Biochemist: The site on CheX, a chemotaxis protein from Oligoflexus, combines a greasy helical face, an exposed strand edge and scattered charges. How does an 82-residue minibinder cover the hydrocarbon while satisfying the polar groups beside it?

The target: MAIERASLVLESLSALNEAVQDTLETLTYKEALPVDAASIASLRAPYYITTVAVNRPYTGVIRLKIGRDLAIGLVGSMLGSPQPIEEAWVHDGLSELVNTIGGRILAHLVDAYSSFDLGIPETLFVEKEAGPAEGVLIRQIYAVDESSIELELEFKKARAA

The starting binder: GRLYRLSPNFFLRTAEPLPDGRAALYILERGLGEIVIEIPPDTEEAERAKALTPDAVGESAPPEFIAREVLEILARIWDGIQ

Folding the sequences together gives this model.
């Protein structure tokens, strides 16, 4: 039924919001408040981008985009340190955030007899925006402190063109 | 602007064409916020979404038609990623 199939896409939206808000509250003790795309500009480079592949239940990617100052602050909160010092620690903290967010999203999408499969997160600090996504993209911006983070779920087609 | 109810918790605010033949659906989740779904170019889903822009549908389009069409687009998207 068209309604059932559309519901899975819509459930992904709900799962994304819940996962982001729960993860930031639990790991960083911060609120993440969804904001309308029309109300706030997307993050502009430079920023960290942390990417994890989704291999099941669909083929895709989950991406977190976050500015340097906020990333340092969030990872500092995760570690209980007011001054995160090392770039590698920032990368590890962002990887834990994305892995936790991704796991929570996918756990909502699979049934009791299925499992999900996430790859290993990778973090880069990028100076330029990437080109447009190739698949269907779900994008949401969250206000966190006086800044924002951007989450993307990309669904890649299973069938060859 | 007008909101089109898709389900108890989700509403379409608007559809927009994007550069390079892409399309966007701006979907509100009740009590939370707005999420953007971007659809790649050269797909039936993108063409159908662009037909739902304010310029394309006008003020007289039945709300039920808009909602049904968005649900069909989303269903086709899901079918394509299986």
């Amino acid at each position: 039924m068209a309604i059932e199939r559309a519901s899975l896409v819509l459930e992904s939206l709900s799962a994304l919001n819940e996962a982001v808000q729960d993860t930031l509250e639990t790991l960083t003790y911060k609120e993440a408040l969804p904001v309308d795309a029309a109300s706030i500009a997307s993050l502009r480079a430079p920023y960290y981008i942390t990417t994890v592949a989704v291999n099941r239940p669909y083929t895709g990617v989950i991406r977190l985009k976050i500015g340097r100052d906020l990333a340092i602050g969030l990872v500092g909160s995760m570690l209980g340190s007011p001054q995160p010092i090392e770039e590698a620690w920032v990368h590890d903290g962002l990887s834990e955030l994305v892995n936790t967010i991704g796991g929570r999203i996918l756990a909502h999408l699979v049934d009791a007899y299925s499992s999900f499969d996430l790859g290993i997160p990778e973090t880069l600090f990028v100076e330029k925006e990437a080109g447009p996504a190739e698949g269907v993209l779900i994008r949401q911006i969250y206000a966190v402190d006086e800044s924002s983070i951007e989450l993307e779920l990309e669904f890649k087609k299973a069938r060859a063109a | 602007g007008r909101l089109y109810r898709l389900s108890p918790n989700f509403f379409l605010r608007t559809a927009e064409p994007l550069p390079d033949g892409r399309a966007a659906l701006y979907i509100l989740e009740r009590g939370l916020g707005e999420i953007v779904i971007e659809i790649p170019p050269d797909t039936e889903e993108a063409e159908r979404a662009k037909a739902l822009t304010p310029d394309a549908v006008g003020e007289s389009a039945p709300p039920e038609f808009i909602a049904r069409e968005v649900l069909e687009i989303l269903a086709r998207i899901w079918d394509g990623i299986q």

Structural biologist: Every structure and binding effect here is computed, not measured. The binder's fourth strand pairs with target L137 and R139, while its second helix lies against the target's N-terminal helix.

Biochemist: Tell me if the binder replacement G80Q compromises binding.

Structural biologist: No, predicted binding is intact. Glutamine keeps glycine's backbone hydrogen bond to target A158, which needs no particular side chain. Binder V36 also settles against target R139, without evident benefit. G80 stays.

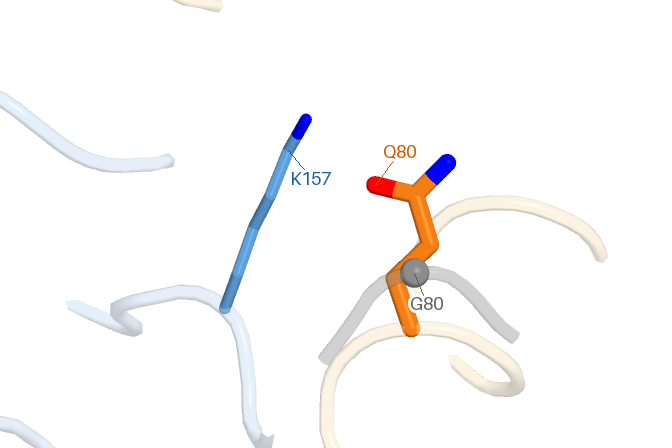
G80Q near target K157, with the old side chain gray, the new one orange and target residues blue. Only one of the repeated predictions is pictured each time, with dashes for its possible hydrogen bonds; the text follows the consensus of the predictions, so the two can differ.

Biochemist: Will I35L let the binder engage the target more strongly?

Structural biologist: No, about as strongly in the prediction. On the fourth strand, leucine meets target L13 and Q140 just as isoleucine does. Moving a branch at constant size seems to offer nothing, so I35 remains.

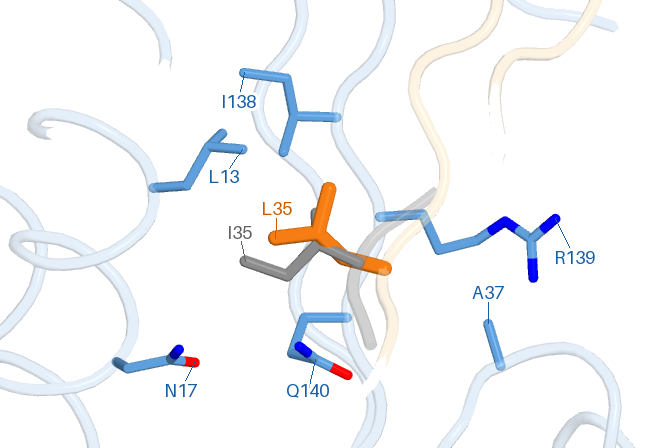
I35L among target L13, N17, I138 and Q140.

Biochemist: Choose one label for P40A: beneficial, detrimental or neutral.

Structural biologist: Detrimental, as modelled. This loop proline rests against target G135 and V136, whereas alanine only grazes E134 and G135. The ring probably supplies both nonpolar surface and stiffness just beyond the paired strand. We keep it.

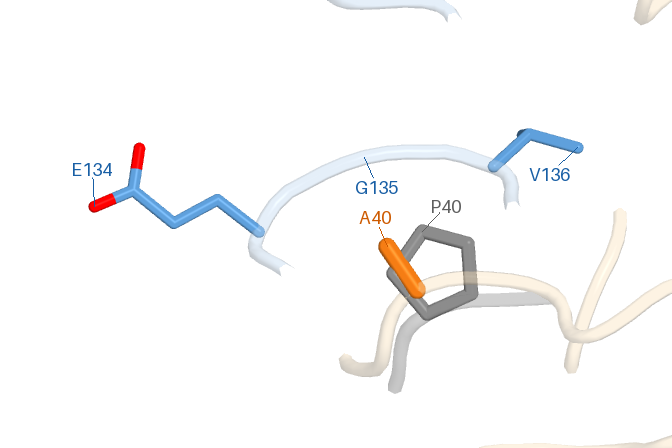
P40A beside target E134, G135 and V136.

Biochemist: Can L28Y be regarded as beneficial for engaging the target?

Structural biologist: No, it is predicted to be inconsequential. Leucine, on the third strand, only brushes target D36, and tyrosine finds no lasting partner. With little lost and nothing gained, the running best stands.

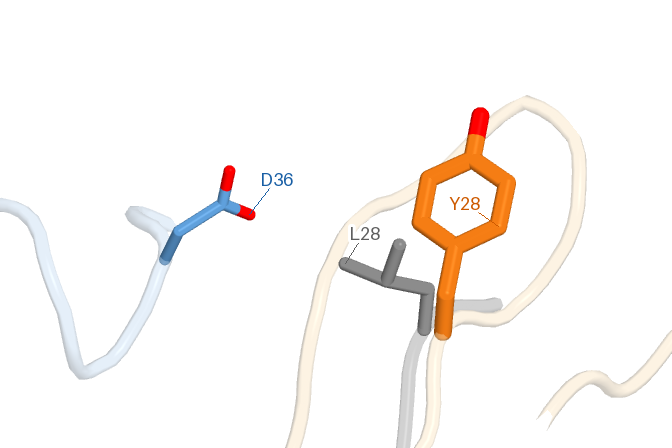
L28Y near target D36.

Biochemist: Could E72N give the binder a tighter hold?

Structural biologist: No, the computed hold stays similar. Either side chain on the second helix just skims target A2, so this charge appears to matter little. E72 stays.

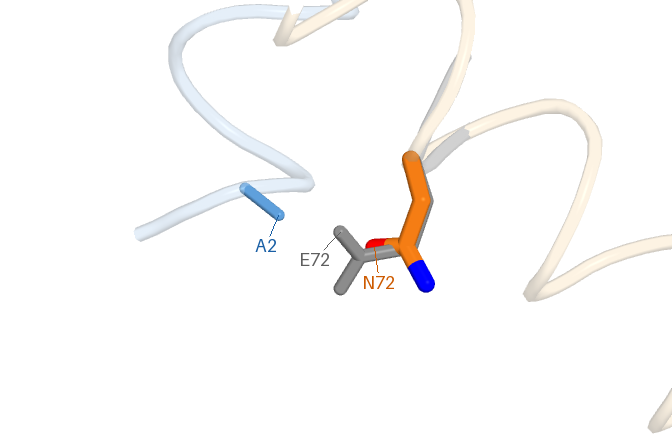
E72N near target A2.

Biochemist: Is the L28K variant a stronger binder than the running best?

Structural biologist: Yes, it is predicted to be stronger. Leucine's glancing contact becomes a salt bridge with target D36. A flexible chain ending in a positive charge suits that carboxylate, which plausibly explains why lysine helps where tyrosine does not. K28 enters the running best.

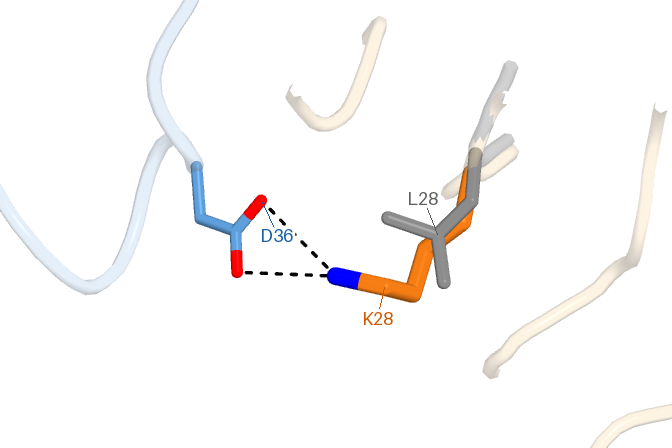
L28K with target D36.

Biochemist: Tell me if R22M together with E38A compromises binding.

Structural biologist: Yes, predicted binding suffers. Methionine loses arginine's contact with target P132. Alanine retains the backbone hydrogen bond to target L137, but gives up glutamate's packing there and its salt bridge to target R139. Either replacement could be responsible, and neither is kept.

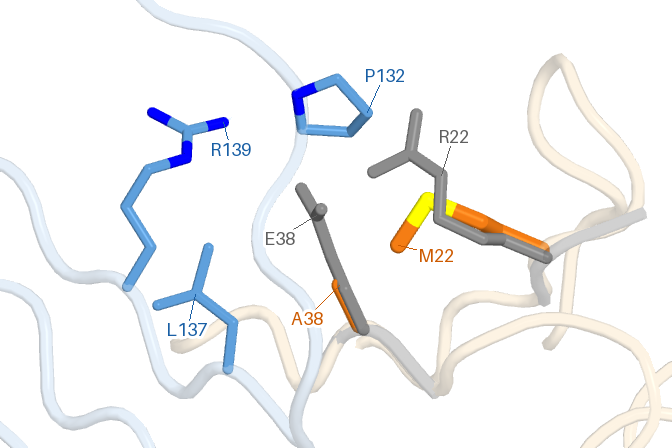
R22M and E38A with target P132, L137 and R139.

Biochemist: Will N9E with F10H let the binder engage more strongly?

Structural biologist: Yes, more strongly, by prediction. Binder loop position 9 stays clear of the target either way. On the second strand, histidine preserves phenylalanine's packing against target L10 and L13, adding hydrogen bonds to the L10 backbone and to S14. Elsewhere, binder E34 gains hydrogen bonds to the backbone of target V35 and A37. A polar ring seems apt where leucines border a serine, but the replacements arrive together, so neither gets sole credit. Both carry forward.

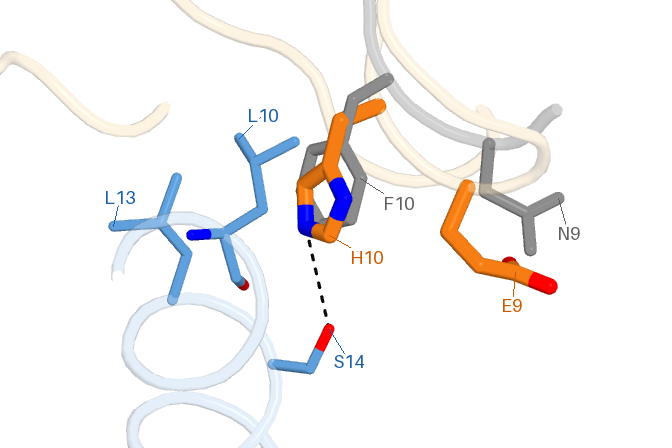
N9E and F10H, with target L10, L13 and S14.

Biochemist: Which label fits I81E: beneficial, detrimental or neutral?

Structural biologist: Detrimental, in the model. Isoleucine, at the end of the second helix, leans on target F155, while glutamate makes no persistent contact. A carboxylate is probably a poor neighbor for that aromatic ring. Binder W78 picks up contact with F155, apparently without compensating. I81 remains.

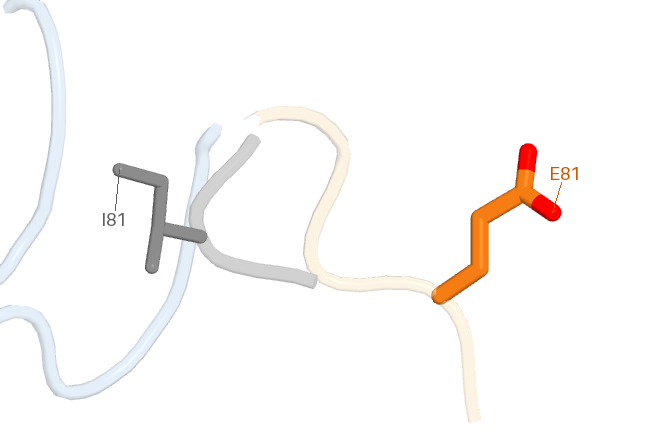
I81E, with the old binder laid onto the new pose and no target residue close enough to draw.

Biochemist: Can I35V with V36F be considered beneficial?

Structural biologist: No, the pair is predicted to be detrimental. Valine at 35 still meets target L13 and Q140 and adds I138; phenylalanine at 36 keeps the backbone bond and packing with target R139. However, binder E34 loses its bonds to target V35 and A37, and binder W78 leaves target V9. The fit may shift, though I cannot assign that to either replacement. Both are dropped.

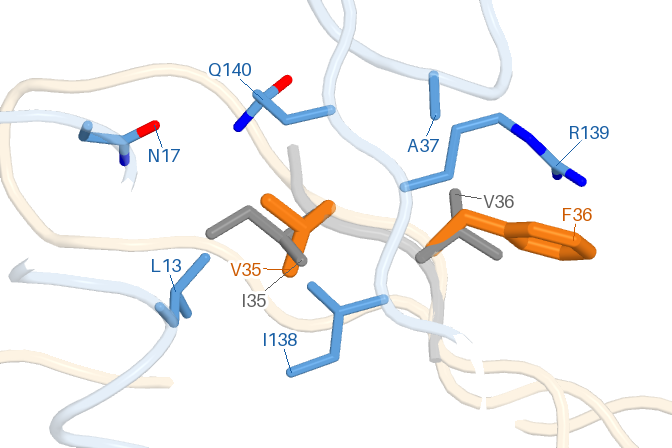
I35V and V36F among target L13, I138, R139 and Q140.

Biochemist: Could E38D tighten the hold?

Structural biologist: No, the predicted hold is far looser. Aspartate keeps the backbone bond and packing with target L137 but, being a methylene shorter, misses the salt bridge to R139. Binder H10 and E29 also lose their hydrogen bonds to target S14. Reach seems to matter as well as charge, and the wider disturbance may explain why this costs more than the pair containing E38A. E38 stays.

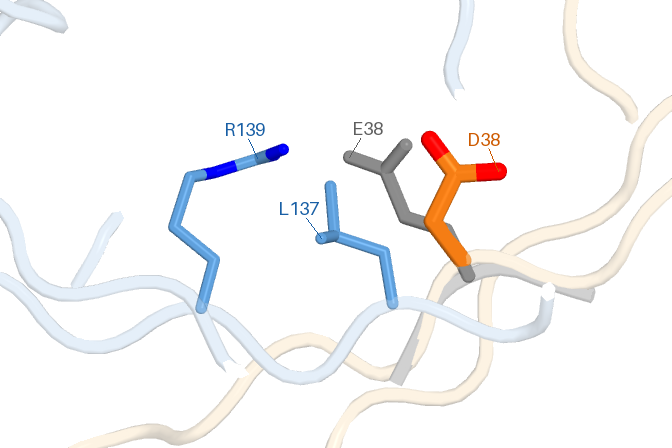
E38D beside target L137 and R139.

Biochemist: Is the I35F variant stronger than the running best?

Structural biologist: Yes, stronger, as computed. Phenylalanine keeps isoleucine's contacts with target L13 and Q140 and extends to L16 and N17. The larger ring probably fills space that isoleucine and leucine leave open. A close approach of like charges, binder E34 and target D36, also disappears. F35 joins the running best.

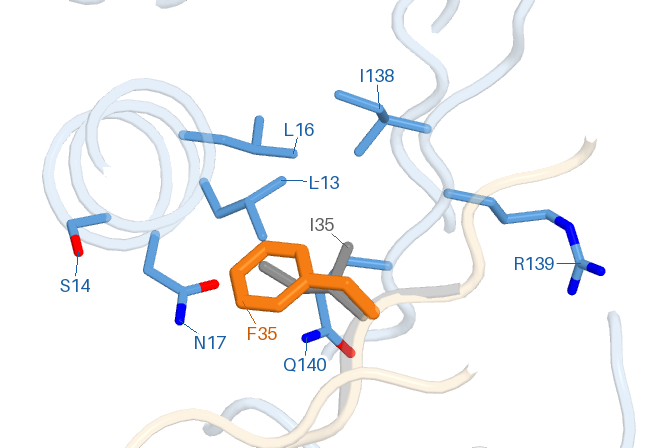
I35F among target L13, L16, N17 and Q140.

Biochemist: Tell me whether E34K compromises binding.

Structural biologist: Yes, severely, according to the prediction. This fourth-strand glutamate hydrogen-bonds through its backbone to target V35 and Q140, and through its side chain to the backbone of target A37. Lysine loses all that and merely lies against target D36. Binder K28 also loses its salt bridge, and binder Y26 leaves target A37. Although lysine might look attractive near an aspartate, it cannot accept a hydrogen bond with its side chain, as this spot seems to require. E34 remains.

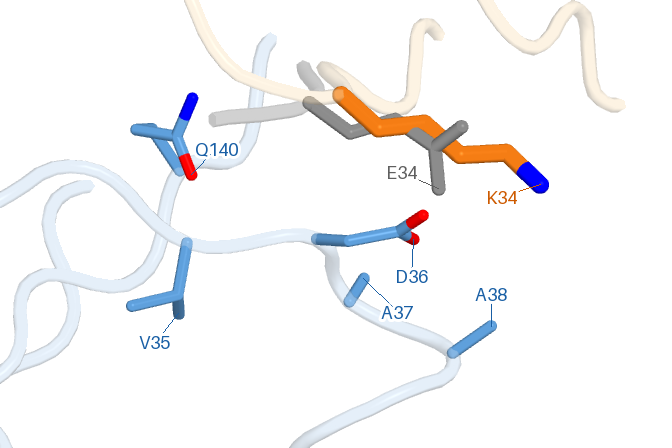
E34K with target V35, D36, A37 and Q140.

Biochemist: Will E34D let the binder engage more strongly?

Structural biologist: No, it is expected to engage less strongly. Aspartate makes backbone hydrogen bonds with target D36 and Q140, but loses those to V35 and A37 and puts its charge near that of D36. Glutamate's length presumably lets it reach the A37 backbone while avoiding that repulsion, so we keep it.

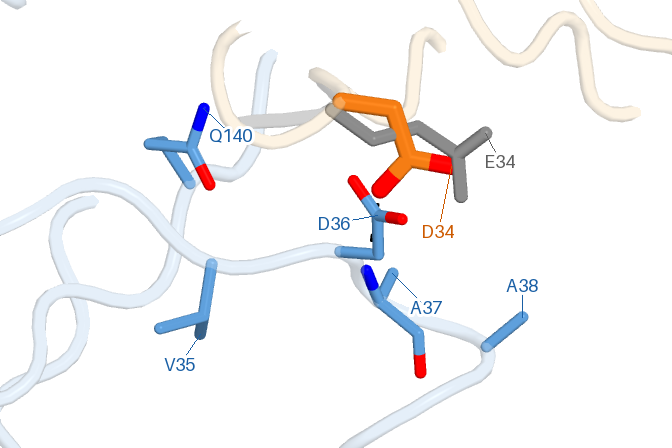
E34D with target V35, D36, A37 and Q140.

Biochemist: Is I27V beneficial, detrimental or neutral?

Structural biologist: Neutral, by prediction. Both side chains touch target L13 from the third strand, so isoleucine's extra carbon seems dispensable. The running best retains I27.

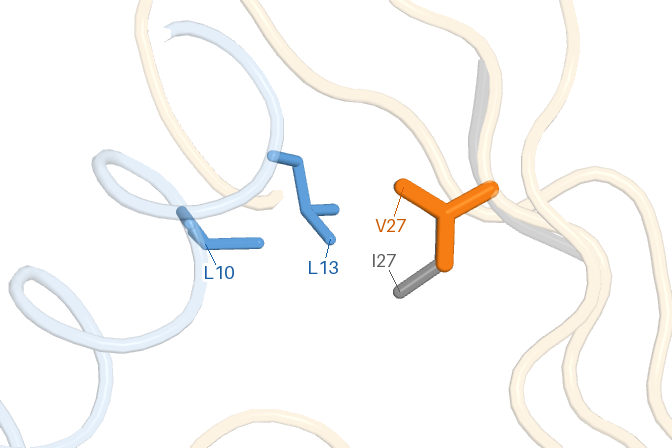
I27V near target L10 and L13.

Biochemist: Can I81R be regarded as beneficial?

Structural biologist: No, its computed effect is inconsequential. Arginine preserves isoleucine's contact with target F155, hydrogen-bonds to that residue's backbone and touches target K156. Its long stem may stand in for isoleucine in a way glutamate cannot, so charge as such is tolerated. I81 stays.

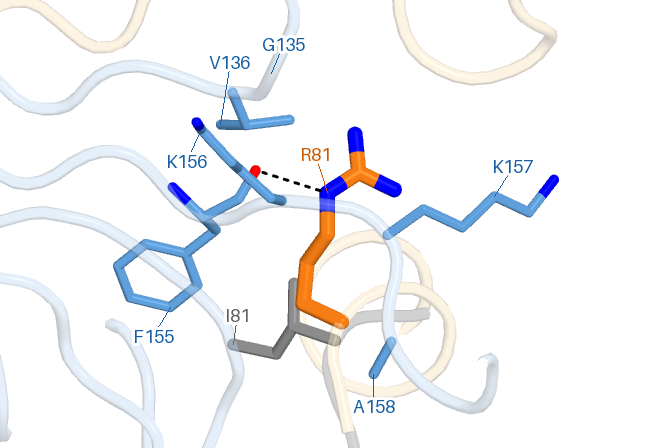
I81R with target F155 and K156.

Biochemist: Which design comes out best overall?

Structural biologist: The one carrying N9E, F10H, L28K and I35F. It is predicted to bind far better than the start, with a confidently modelled interface.

Its sequence: GRLYRLSPEHFLRTAEPLPDGRAALYIKERGLGEFVIEIPPDTEEAERAKALTPDAVGESAPPEFIAREVLEILARIWDGIQ

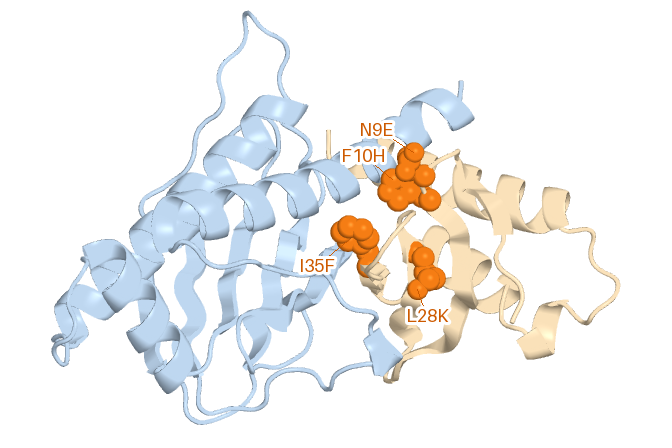
The final complex, with the target pale blue, the binder pale orange and side chains differing from the start as orange spheres.

Biochemist: What does this target want from a binder?

Structural biologist: The predictions favor a strand paired with target L137 and R139, with a large aromatic at binder position 35 against target L13 and L16. They favor glutamate at 34 for the target A37 backbone, glutamate at 38 for target R139, lysine at 28 for target D36 and proline at 40 against target G135 and V136. Histidine at 10 is favored alongside E9, though its new hydrogen bonds do not persist in the final model.

Binder L71, L74, A75 and W78 cover the target's N-terminal helix, and binder D79 pairs with target R5, but these positions are untested. Position 81 appears to need a side chain that stays against target F155, while 27, 72 and 80 tolerate the replacements tried. The predictions argue against shortening either strand glutamate, reversing the charge at 34, trimming proline 40 to alanine or placing glutamate at 81.